The target was an OB-fold nucleic acid binding domain-containing protein from a Deltaproteobacteria bacterium.

Target sequence: MARFRLKGKVVRFDKKSDKKLAMVVMKDSENQRHIPVWTPMFSDKVSLFEFLEAWENNTQVQVEGWLNIQPDGRIMLRAYRVDIESHFPHFVD

Starting antibody Fv, with heavy (HC) and light (LC) chains each numbered sequentially: VH: EVQLLESGGGLVQPGGSLRLSCAASGFKYNNPRMSWVRQAPGKGLEWVSAISGEGDSTYYADSVKGRFTISRDNSKNTLYLQMNSLRAEDTAVYYCAKLSLLGLQSGFWGQGTLVTVSS VL: DIQMTQSPSSLSASVGDRVTITCRASQSIDEILNWYQQKPGKAPKLLIYAASNLRSGVPSRFSGSGSGTDFTLTISSLQPEDFATYYCQQSFDDPRTFGQGTKVEIK

Folding the sequences together gives this model.
Amino acid sequence: MARFRLKGKVVRFDKKSDKKLAMVVMKDSENQRHIPVWTPMFSDKVSLFEFLEAWENNTQVQVEGWLNIQPDGRIMLRAYRVDIESHFPHFVD
Amino acid sequence: EVQLLESGGGLVQPGGSLRLSCAASGFKYNNPRMSWVRQAPGKGLEWVSAISGEGDSTYYADSVKGRFTISRDNSKNTLYLQMNSLRAEDTAVYYCAKLSLLGLQSGFWGQGTLVTVSS
Amino acid sequence: DIQMTQSPSSLSASVGDRVTITCRASQSIDEILNWYQQKPGKAPKLLIYAASNLRSGVPSRFSGSGSGTDFTLTISSLQPEDFATYYCQQSFDDPRTFGQGTKVEIK
């Protein structure tokens, strides 16, 4: 199964309350493109909470996941790992 | 230390306009996502609007869509709320806030600025 | 929109009492629920984030629990300075919504 790695910021978080996946729109750091990525809801708190925290704090993240080809031929990016890049600048004096 | 300070409130007639400002400082992360929350006299808290860290996504409560515009100037660390077509029911104390989620850099509120819309 | 329903709307209690306030979300919000304390004329103050995490500097008599749709704020031994209105607030989705508030009065 093909894998992807994406670095960027969360700019939108779209959830359907009755779905098992949430859509996170990322703005990738290289091309400034808005890229949809899906994360498990409720059963994988690490991924969901990392995306939500990065969204609130406007922090850069690195996302790893699977390229899933859907039955209709669409490509779906499904995250299994999110790391918030701890770095700067943490505050302004 | 995180500090948020609202300004620009006042008395305005129905149909009028006001622009609120919020000066922000002390956040660990640059340009966090920010919200406006209001509280009518004697009433509970109502979320009004939010803006993404870079300002490219904006969100509004249905009660203010089309009348209010949130914006930010990150070079000045300042958040704005342009309020047009004001109504009596918009009378409230308006807070700028970084609403809490998971971290220590969350749950910060300004002291509020009062907007009174009277006929 | 995710509606937050608090109970009770108000209560009266004596110093030393155990107080429990509940909050129900109209859909699952996982653990992404906050509790605020607001005193008259002041901005809300965050007590608890992510359902059960006590903010630094908040007295240990405050605690939170719950996940999914049902959440509880507990004050184990009410103090005179705990007179306030308490709000739950979900940060799961926009619009970020608040409960209607629970006013706690000290006898």
């Amino acid at each position: 199964m093909a894998r992807f790695r994406l670095k960027g910021k969360v700019v939108r978080f779209d959830k359907k309350s009755d779905k098992k996946l949430a859509m996170v729109v990322m703005k990738d750091s290289e091309n400034q493109r808005h890229i949809p990525v899906w994360t498990p809801m409720f059963s994988d708190k690490v991924s969901l909470f990392e995306f939500l925290e990065a969204w609130e704090n406007n922090t850069q993240v690195q996302v790893e996941g699977w390229l899933n080809i859907q039955p209709d031929g669409r490509i779906m990016l499904r995250a299994y790992r999110v790391d918030i890049e701890s770095h700067f600048p943490h505050f302004v004096d | 230390e995180v500090q948020l300070l609202e300004s620009g409130g006042g008395l305005v007639q129905p149909g009028g306009s006001l622009r609120l400002s919020c000066a922000a400082s002390g956040f660990k992360y640059n340009n966090p996502r920010m919200s406006w929350v209001r509280q009518a006299p004697g009433k509970g808290l109502e979320w009004v609007s939010a803006i993404s860290g870079e300002g490219d996504s904006t969100y509004y409560a249905d009660s203010v869509k089309g009348r209010f515009t949130i914006s930010r100037d990150n070079s000045k660390n300042t958040l704005y709320l342009q309020m047009n077509s004001l109504r009596a029911e918009d009378t409230a104390v308006y807070y700028c806030a970084k609403l809490s989620l998971l971290g220590l850099q969350s749950g910060f509120w300004g002291q509020g600025t009062l907007v009174t819309v009277s006929s | 929109d995710i509606q937050m329903t608090q109970s009770p709307s108000s209560l009266s209690a004596s110093v030393g009492d155990r107080v429990t306030i509940t909050c129900r979300a109209s859909q699952s919000i996982d653990e992404i629920l906050n509790w605020y304390q607001q005193k008259p004329g002041k901005a809300p103050k965050l007590l608890i984030y992510a359902a059960s995490n006590l903010r630094s500097g908040v007295p240990s008599r405050f605690s939170g629990s719950g996940s999914g749709t049902d959440f509880t704020l507990t004050i184990s031994s009410l103090q005179p300075e705990d007179f306030a209105t308490y709000y739950c607030q979900q940060s799961f989705d926009d619009p970020r919504t608040f409960g209607q508030g629970t006013k706690v009065e000290i006898k």

All structures and binding effects described here were computed, not measured.

The first candidate introduced HC leucine 102 to phenylalanine, LC phenylalanine 92 to arginine and LC aspartate 93 to serine, and the result was a decline in predicted binding. HC Leu102 had rested on target Phe49 and Glu53, LC Phe92 had lain against target Lys15 and Met41, and LC Asp93 had formed a salt bridge with that lysine. The variant could not be placed reliably. Removing an acid and adding a positive charge near Lys15 was plausibly unfavorable, but no edit was isolated.

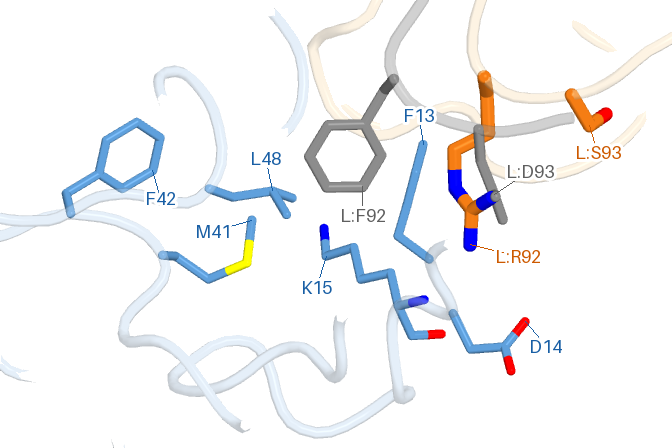
LC phenylalanine 92 to arginine and aspartate 93 to serine near target Lys15 and Met41, with old side chains gray, new ones orange and target residues blue. These views use one predicted model apiece and draw its polar contacts as dashes; the description keeps to bonds found in a majority of the models.

When LC arginine 96 to leucine was put into the starting design, predicted affinity fell. The arginine had made a salt bridge with target Glu56. No dependable structure emerged, but leucine cannot pair with a carboxylate, which suggested that the charge mattered.

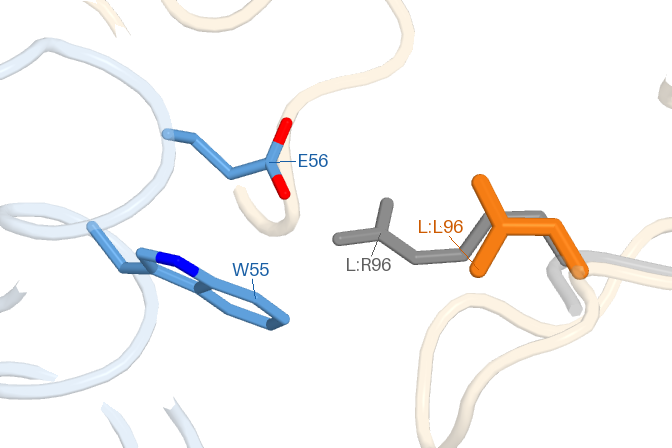
LC arginine 96 to leucine, overlaid on the earlier pose beside target Trp55 and Glu56.

After HC lysine 28 to leucine, LC aspartate 30 to tryptophan and LC phenylalanine 92 to tryptophan, predicted affinity was much higher. LC Trp30 lay against target Met41 and Phe42, whereas the aspartate had touched Phe49. LC Trp92 kept the contacts with target Lys15 and Met41 and also reached Leu48 and Leu52. HC Leu28 made no lasting contact, while HC Asn30 gained a backbone hydrogen bond to target Asn58. The larger rings probably covered the hydrophobic patch better, although credit could not be divided. All three edits were carried forward as the current lead.

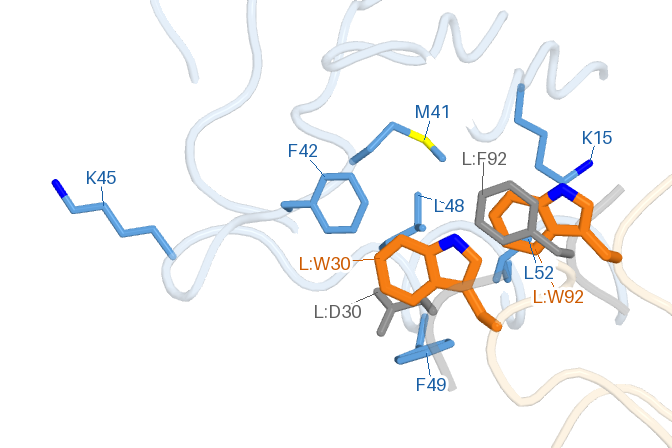
LC phenylalanine 92 and aspartate 30, each changed to tryptophan, near target Lys15, Met41, Phe42, Leu48 and Leu52.

Introducing HC leucine 102 to tyrosine gave essentially no shift in predicted binding, and the edit was not kept. Both side chains sat on target Phe49. Elsewhere, LC Trp30 gained contact with target Ser17, while losses included the contact of LC Trp92 with target Leu52. The site appeared to accept a ring without profiting from it.

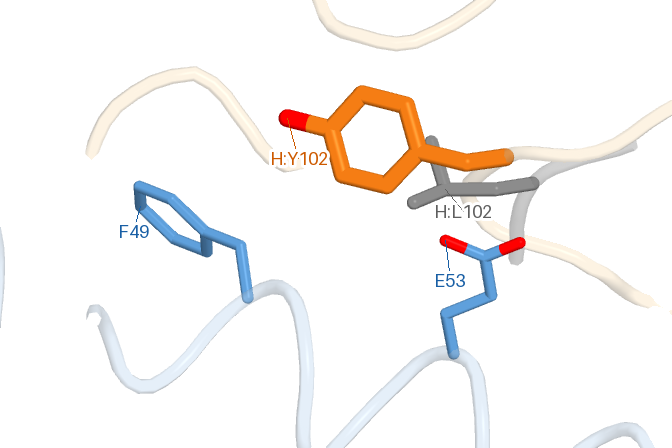
HC leucine 102 to tyrosine beside target Phe49 and Glu53.

When HC leucine 28 to lysine, aspartate 56 to lysine and leucine 101 to glycine went into the current lead, modelled affinity fell sharply. HC Asp56 had paired with target Lys27 and hydrogen-bonded to His34, and HC Leu101 had covered target Leu52 and Glu56. The candidate had no trustworthy bound structure. Charge reversal and lost packing were likelier causes than restoring the original HC Lys28, but the effects were not separated.

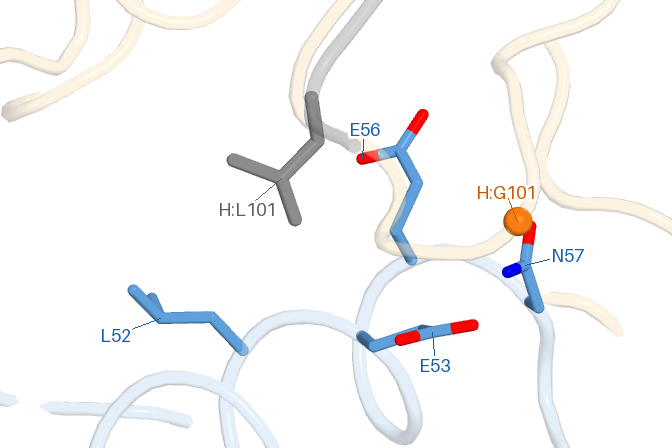
HC leucine 101 to glycine, overlaid on the earlier pose near target Leu52 and Glu56.

After HC leucine 104 to phenylalanine, computed affinity was much lower. This CDR-H3 leucine had nestled against Phe91 and Val92 in the target's C-terminal tail. The rigid, larger ring may not have fitted there, although the complex was too uncertain to show a clash.

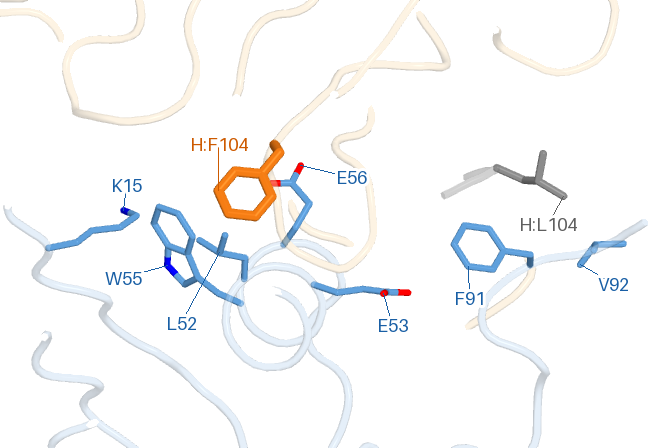
HC leucine 104 to phenylalanine, overlaid on the earlier pose near target Glu53, Phe91 and Val92.

Introducing HC glutamate 54 to alanine, leucine 99 to arginine and leucine 104 to phenylalanine brought a large decline in predicted binding. HC Glu54 had made a salt bridge with target Lys9 and a hydrogen bond to Asn58, while HC Leu99 had only grazed target Glu56. No clear binding mode emerged. Because the phenylalanine edit had caused a large decline alone, this candidate said little about the other two.

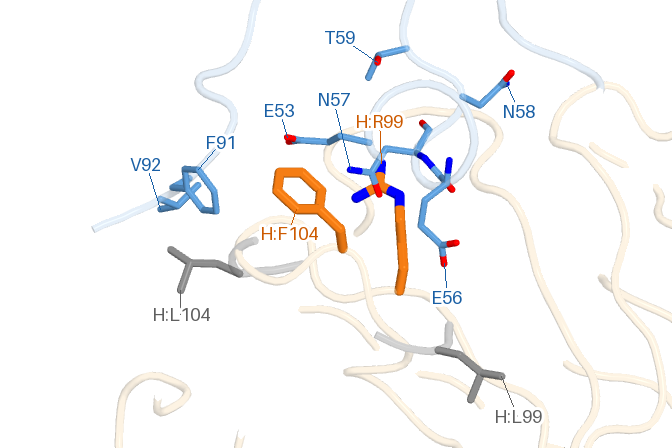
HC leucine 104 to phenylalanine and leucine 99 to arginine, overlaid on the earlier pose near target Glu56, Phe91 and Val92.

When HC proline 32 to serine was put into the binder, expected affinity fell steeply. The proline had pressed against target Asn57, and the serine variant could not be positioned with confidence. Proline restricts the backbone, so it may also have held CDR-H1 in shape for its neighbors' hydrogen bonds.

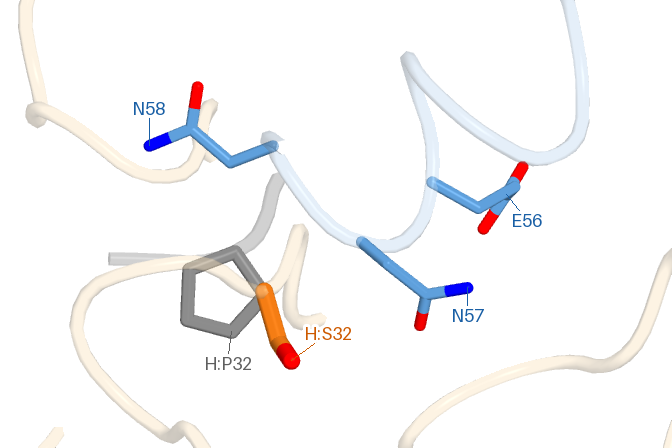
HC proline 32 to serine beside target Glu56, Asn57 and Asn58.

After HC arginine 33 to alanine, predicted affinity was far lower. The arginine had lain along target Trp55 and Glu56, with a main-chain hydrogen bond to the latter. The new contacts were unresolved, but a methyl group probably offered too little surface to replace that packing.

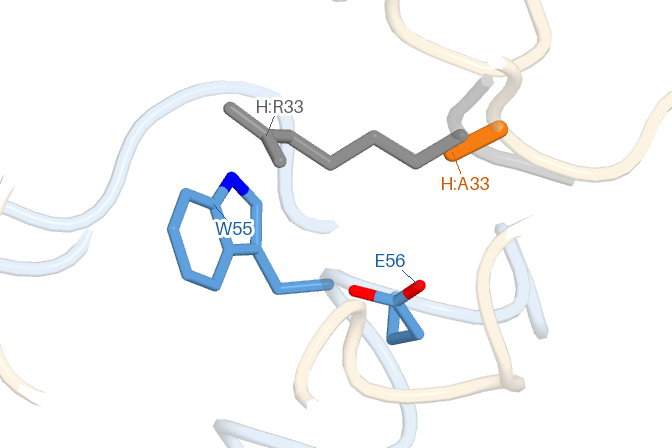
HC arginine 33 to alanine, overlaid on the earlier pose beside target Trp55 and Glu56.

Introducing HC tyrosine 29 to aspartate produced a large decline in computed binding. The tyrosine had only brushed target Asn57 and His90, and the variant lacked a reliable placement, so the contacts did not explain the loss. The ring may have supported the fold of CDR-H1.

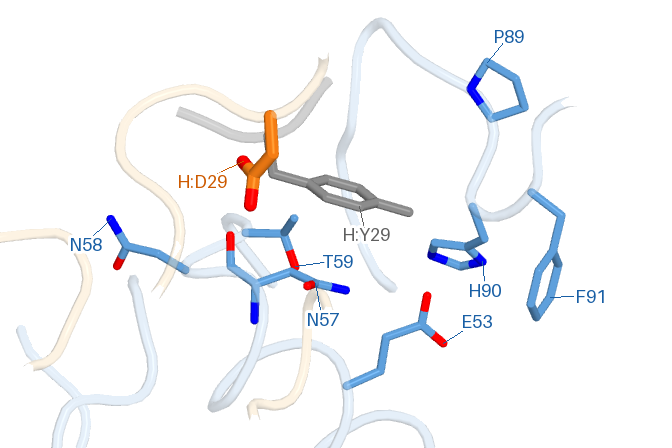
HC tyrosine 29 to aspartate, overlaid on the earlier pose near target Asn57 and His90.

When HC arginine 33 to serine went into the current lead, predicted affinity dropped sharply. As with alanine, no convincing complex resulted. A small polar side chain seemed no better at replacing the arginine's packing against target Trp55 and Glu56.

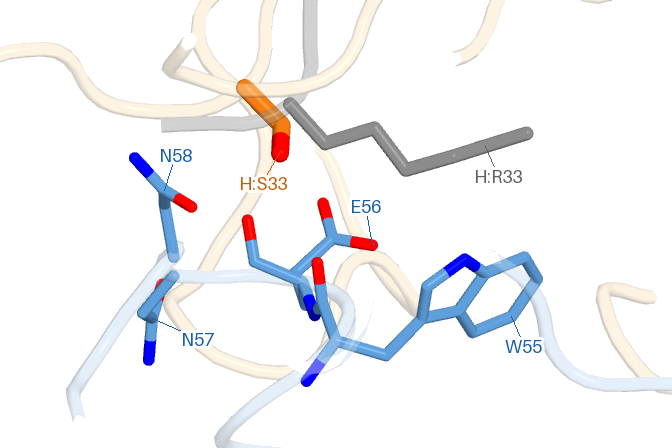
HC arginine 33 to serine, overlaid on the earlier pose beside target Trp55 and Glu56.

After HC serine 52 to isoleucine, modelled affinity was about the same, and the current lead stood. The serine had scarcely reached target Val11, whereas isoleucine settled on Trp55, and LC Glu31 gained a salt bridge with target Lys45. However, HC Arg33 lost its own contact with Trp55, and HC Asn31 lost its hydrogen bond to target Asn58. Gains and losses apparently cancelled.

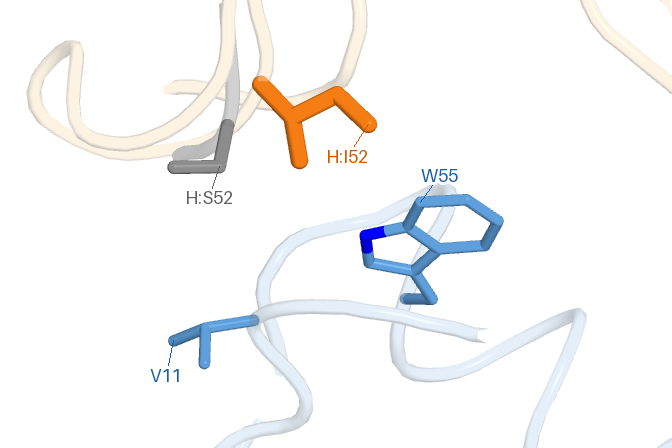
HC serine 52 to isoleucine near target Val11 and Trp55.

Introducing HC serine 106 to arginine gave an improvement in predicted binding. The serine had made no persistent contact. Arginine lay against target Phe91 and Asp93 and formed a main-chain hydrogen bond with Phe91, while HC Ser100 and Gly103 gained hydrogen bonds to target Asp93. A long, positive side chain plausibly suited this aromatic, acidic tail, though no salt bridge appeared. This candidate became the current lead.

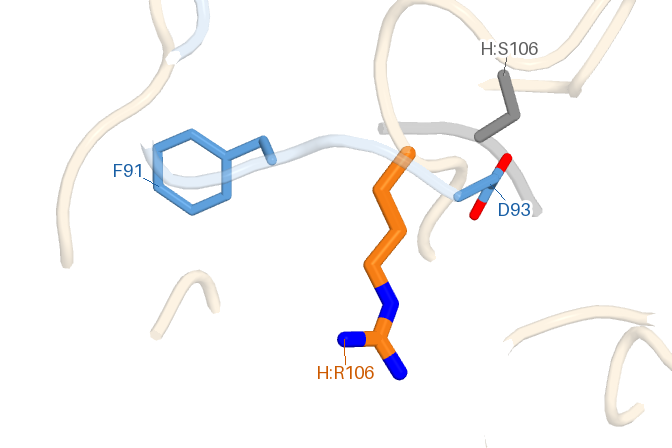
HC serine 106 to arginine near target Phe91 and Asp93, with the old binder overlaid on the new pose.

When LC serine 91 to asparagine was put into that design, predicted affinity rose, and the edit was kept. Neither residue touched the target consistently. HC Leu101 shifted from target Glu56 to Glu53, HC Arg106 gained target Val92, and HC Asn30 lost target Phe88. Direct contacts did not explain the gain, which may have come from an adjustment of neighboring loops.

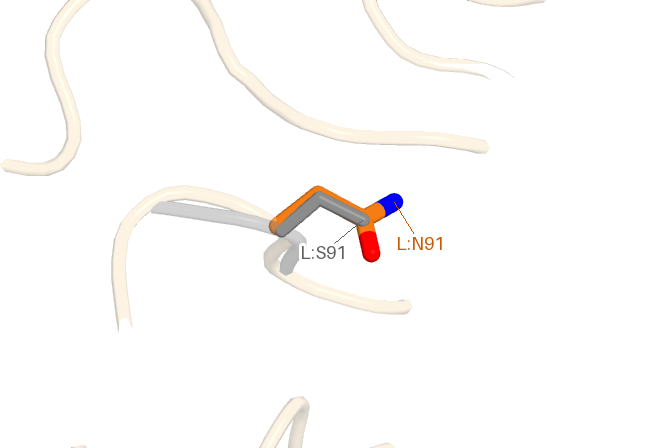
LC serine 91 to asparagine, with no target residue close enough to be drawn.

After LC serine 28 to threonine, tyrosine 49 to lysine and tryptophan 92 to threonine, expected affinity was much lower. LC Trp92 had spanned target Lys15, Ser17, Met41, Leu48, Phe49 and Leu52, but threonine only skimmed Lys15 and Leu52. LC Thr28 lacked the serine's backbone hydrogen bond to target Ser17, while LC Lys49 kept contact with target Asp93 and added a hydrogen bond. Losing the indole was the likeliest cause, although it was not tested alone.

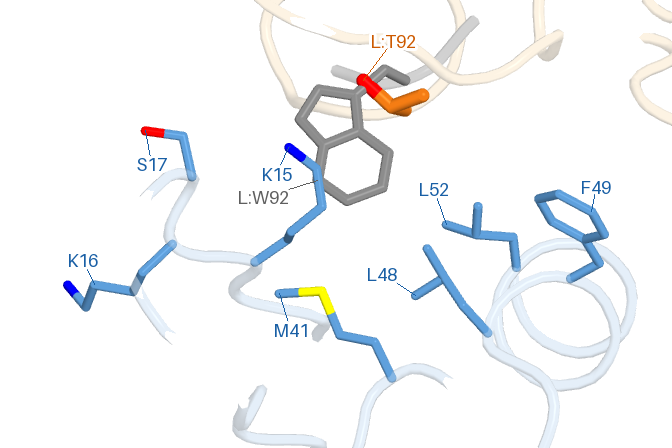
LC tryptophan 92 to threonine near target Lys15, Met41, Leu48, Phe49 and Leu52.

Introducing HC arginine 33 to valine led to a decline in predicted binding. Valine preserved the packing on target Trp55 and Glu56 and the main-chain hydrogen bond. Farther away, HC Gln105 gained contacts with target Asn57 and Phe88, but LC Ser28 and Trp30 lost their hydrogen bonds to target Ser17. Together with alanine and serine, this suggested that arginine's length, or its charge near Glu56, was useful.

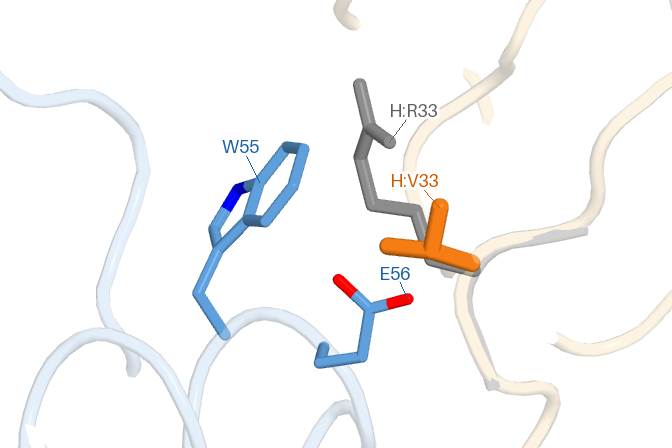
HC arginine 33 to valine beside target Trp55 and Glu56.

When LC tryptophan 30 to methionine went into the current lead, computed affinity fell. The tryptophan had touched target Ser17, Met41 and Phe49 and hydrogen-bonded to the Ser17 backbone. Methionine reached only Phe42 and Phe49, and LC Ser28 also lost its bond to Ser17. Hydrophobicity alone seemed insufficient, since the indole offered both a broad face and a hydrogen-bond donor.

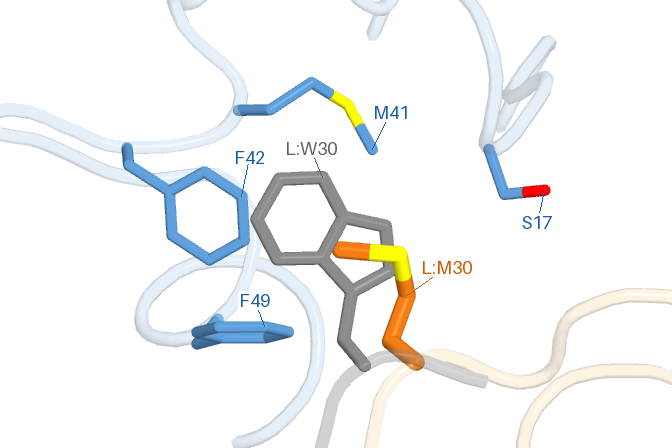
LC tryptophan 30 to methionine near target Ser17, Met41, Phe42 and Phe49.

The best design overall carried HC Leu28 and Arg106 with LC Trp30, Asn91 and Trp92. It was predicted to bind far better than the start, and its interface was modelled with confidence.

Final sequence: VH: EVQLLESGGGLVQPGGSLRLSCAASGFLYNNPRMSWVRQAPGKGLEWVSAISGEGDSTYYADSVKGRFTISRDNSKNTLYLQMNSLRAEDTAVYYCAKLSLLGLQRGFWGQGTLVTVSS VL: DIQMTQSPSSLSASVGDRVTITCRASQSIWEILNWYQQKPGKAPKLLIYAASNLRSGVPSRFSGSGSGTDFTLTISSLQPEDFATYYCQQNWDDPRTFGQGTKVEIK

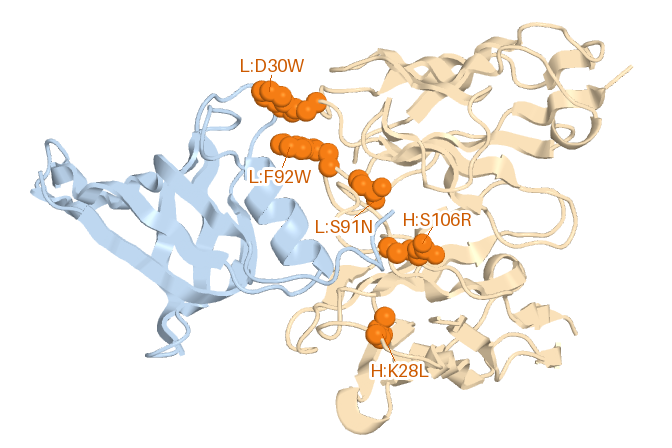
The whole final complex, with the target pale blue, the binder pale orange and side chains that differ from the start as orange spheres.

The predictions favored broad aromatic side chains over the target patch formed by Met41, Leu48, Phe49 and Leu52. Tryptophans at LC 30 and 92 served best among those tried, and also hydrogen-bonded to the target loop bearing Lys15 and Ser17. Along target Leu52 to Asn58, the predictions favored keeping HC Pro32, Arg33, Leu101 and Leu104, with HC Tyr29 nearby. At the target's tail they preferred a long, basic residue at HC 106, and behind the interface they preferred asparagine to serine at LC 91.

The favored design also matched charges, setting LC Arg96 against target Glu56, LC Asp93 against target Lys15 and HC Glu54 against target Lys9, although only the first pair was tested alone. Tyrosine at HC 102 and isoleucine at HC 52 were tolerated without benefit. The predictions argued against shrinking the LC tryptophans, shortening HC Arg33, neutralizing LC Arg96, or placing aspartate at HC 29, serine at HC 32 or phenylalanine at HC 104.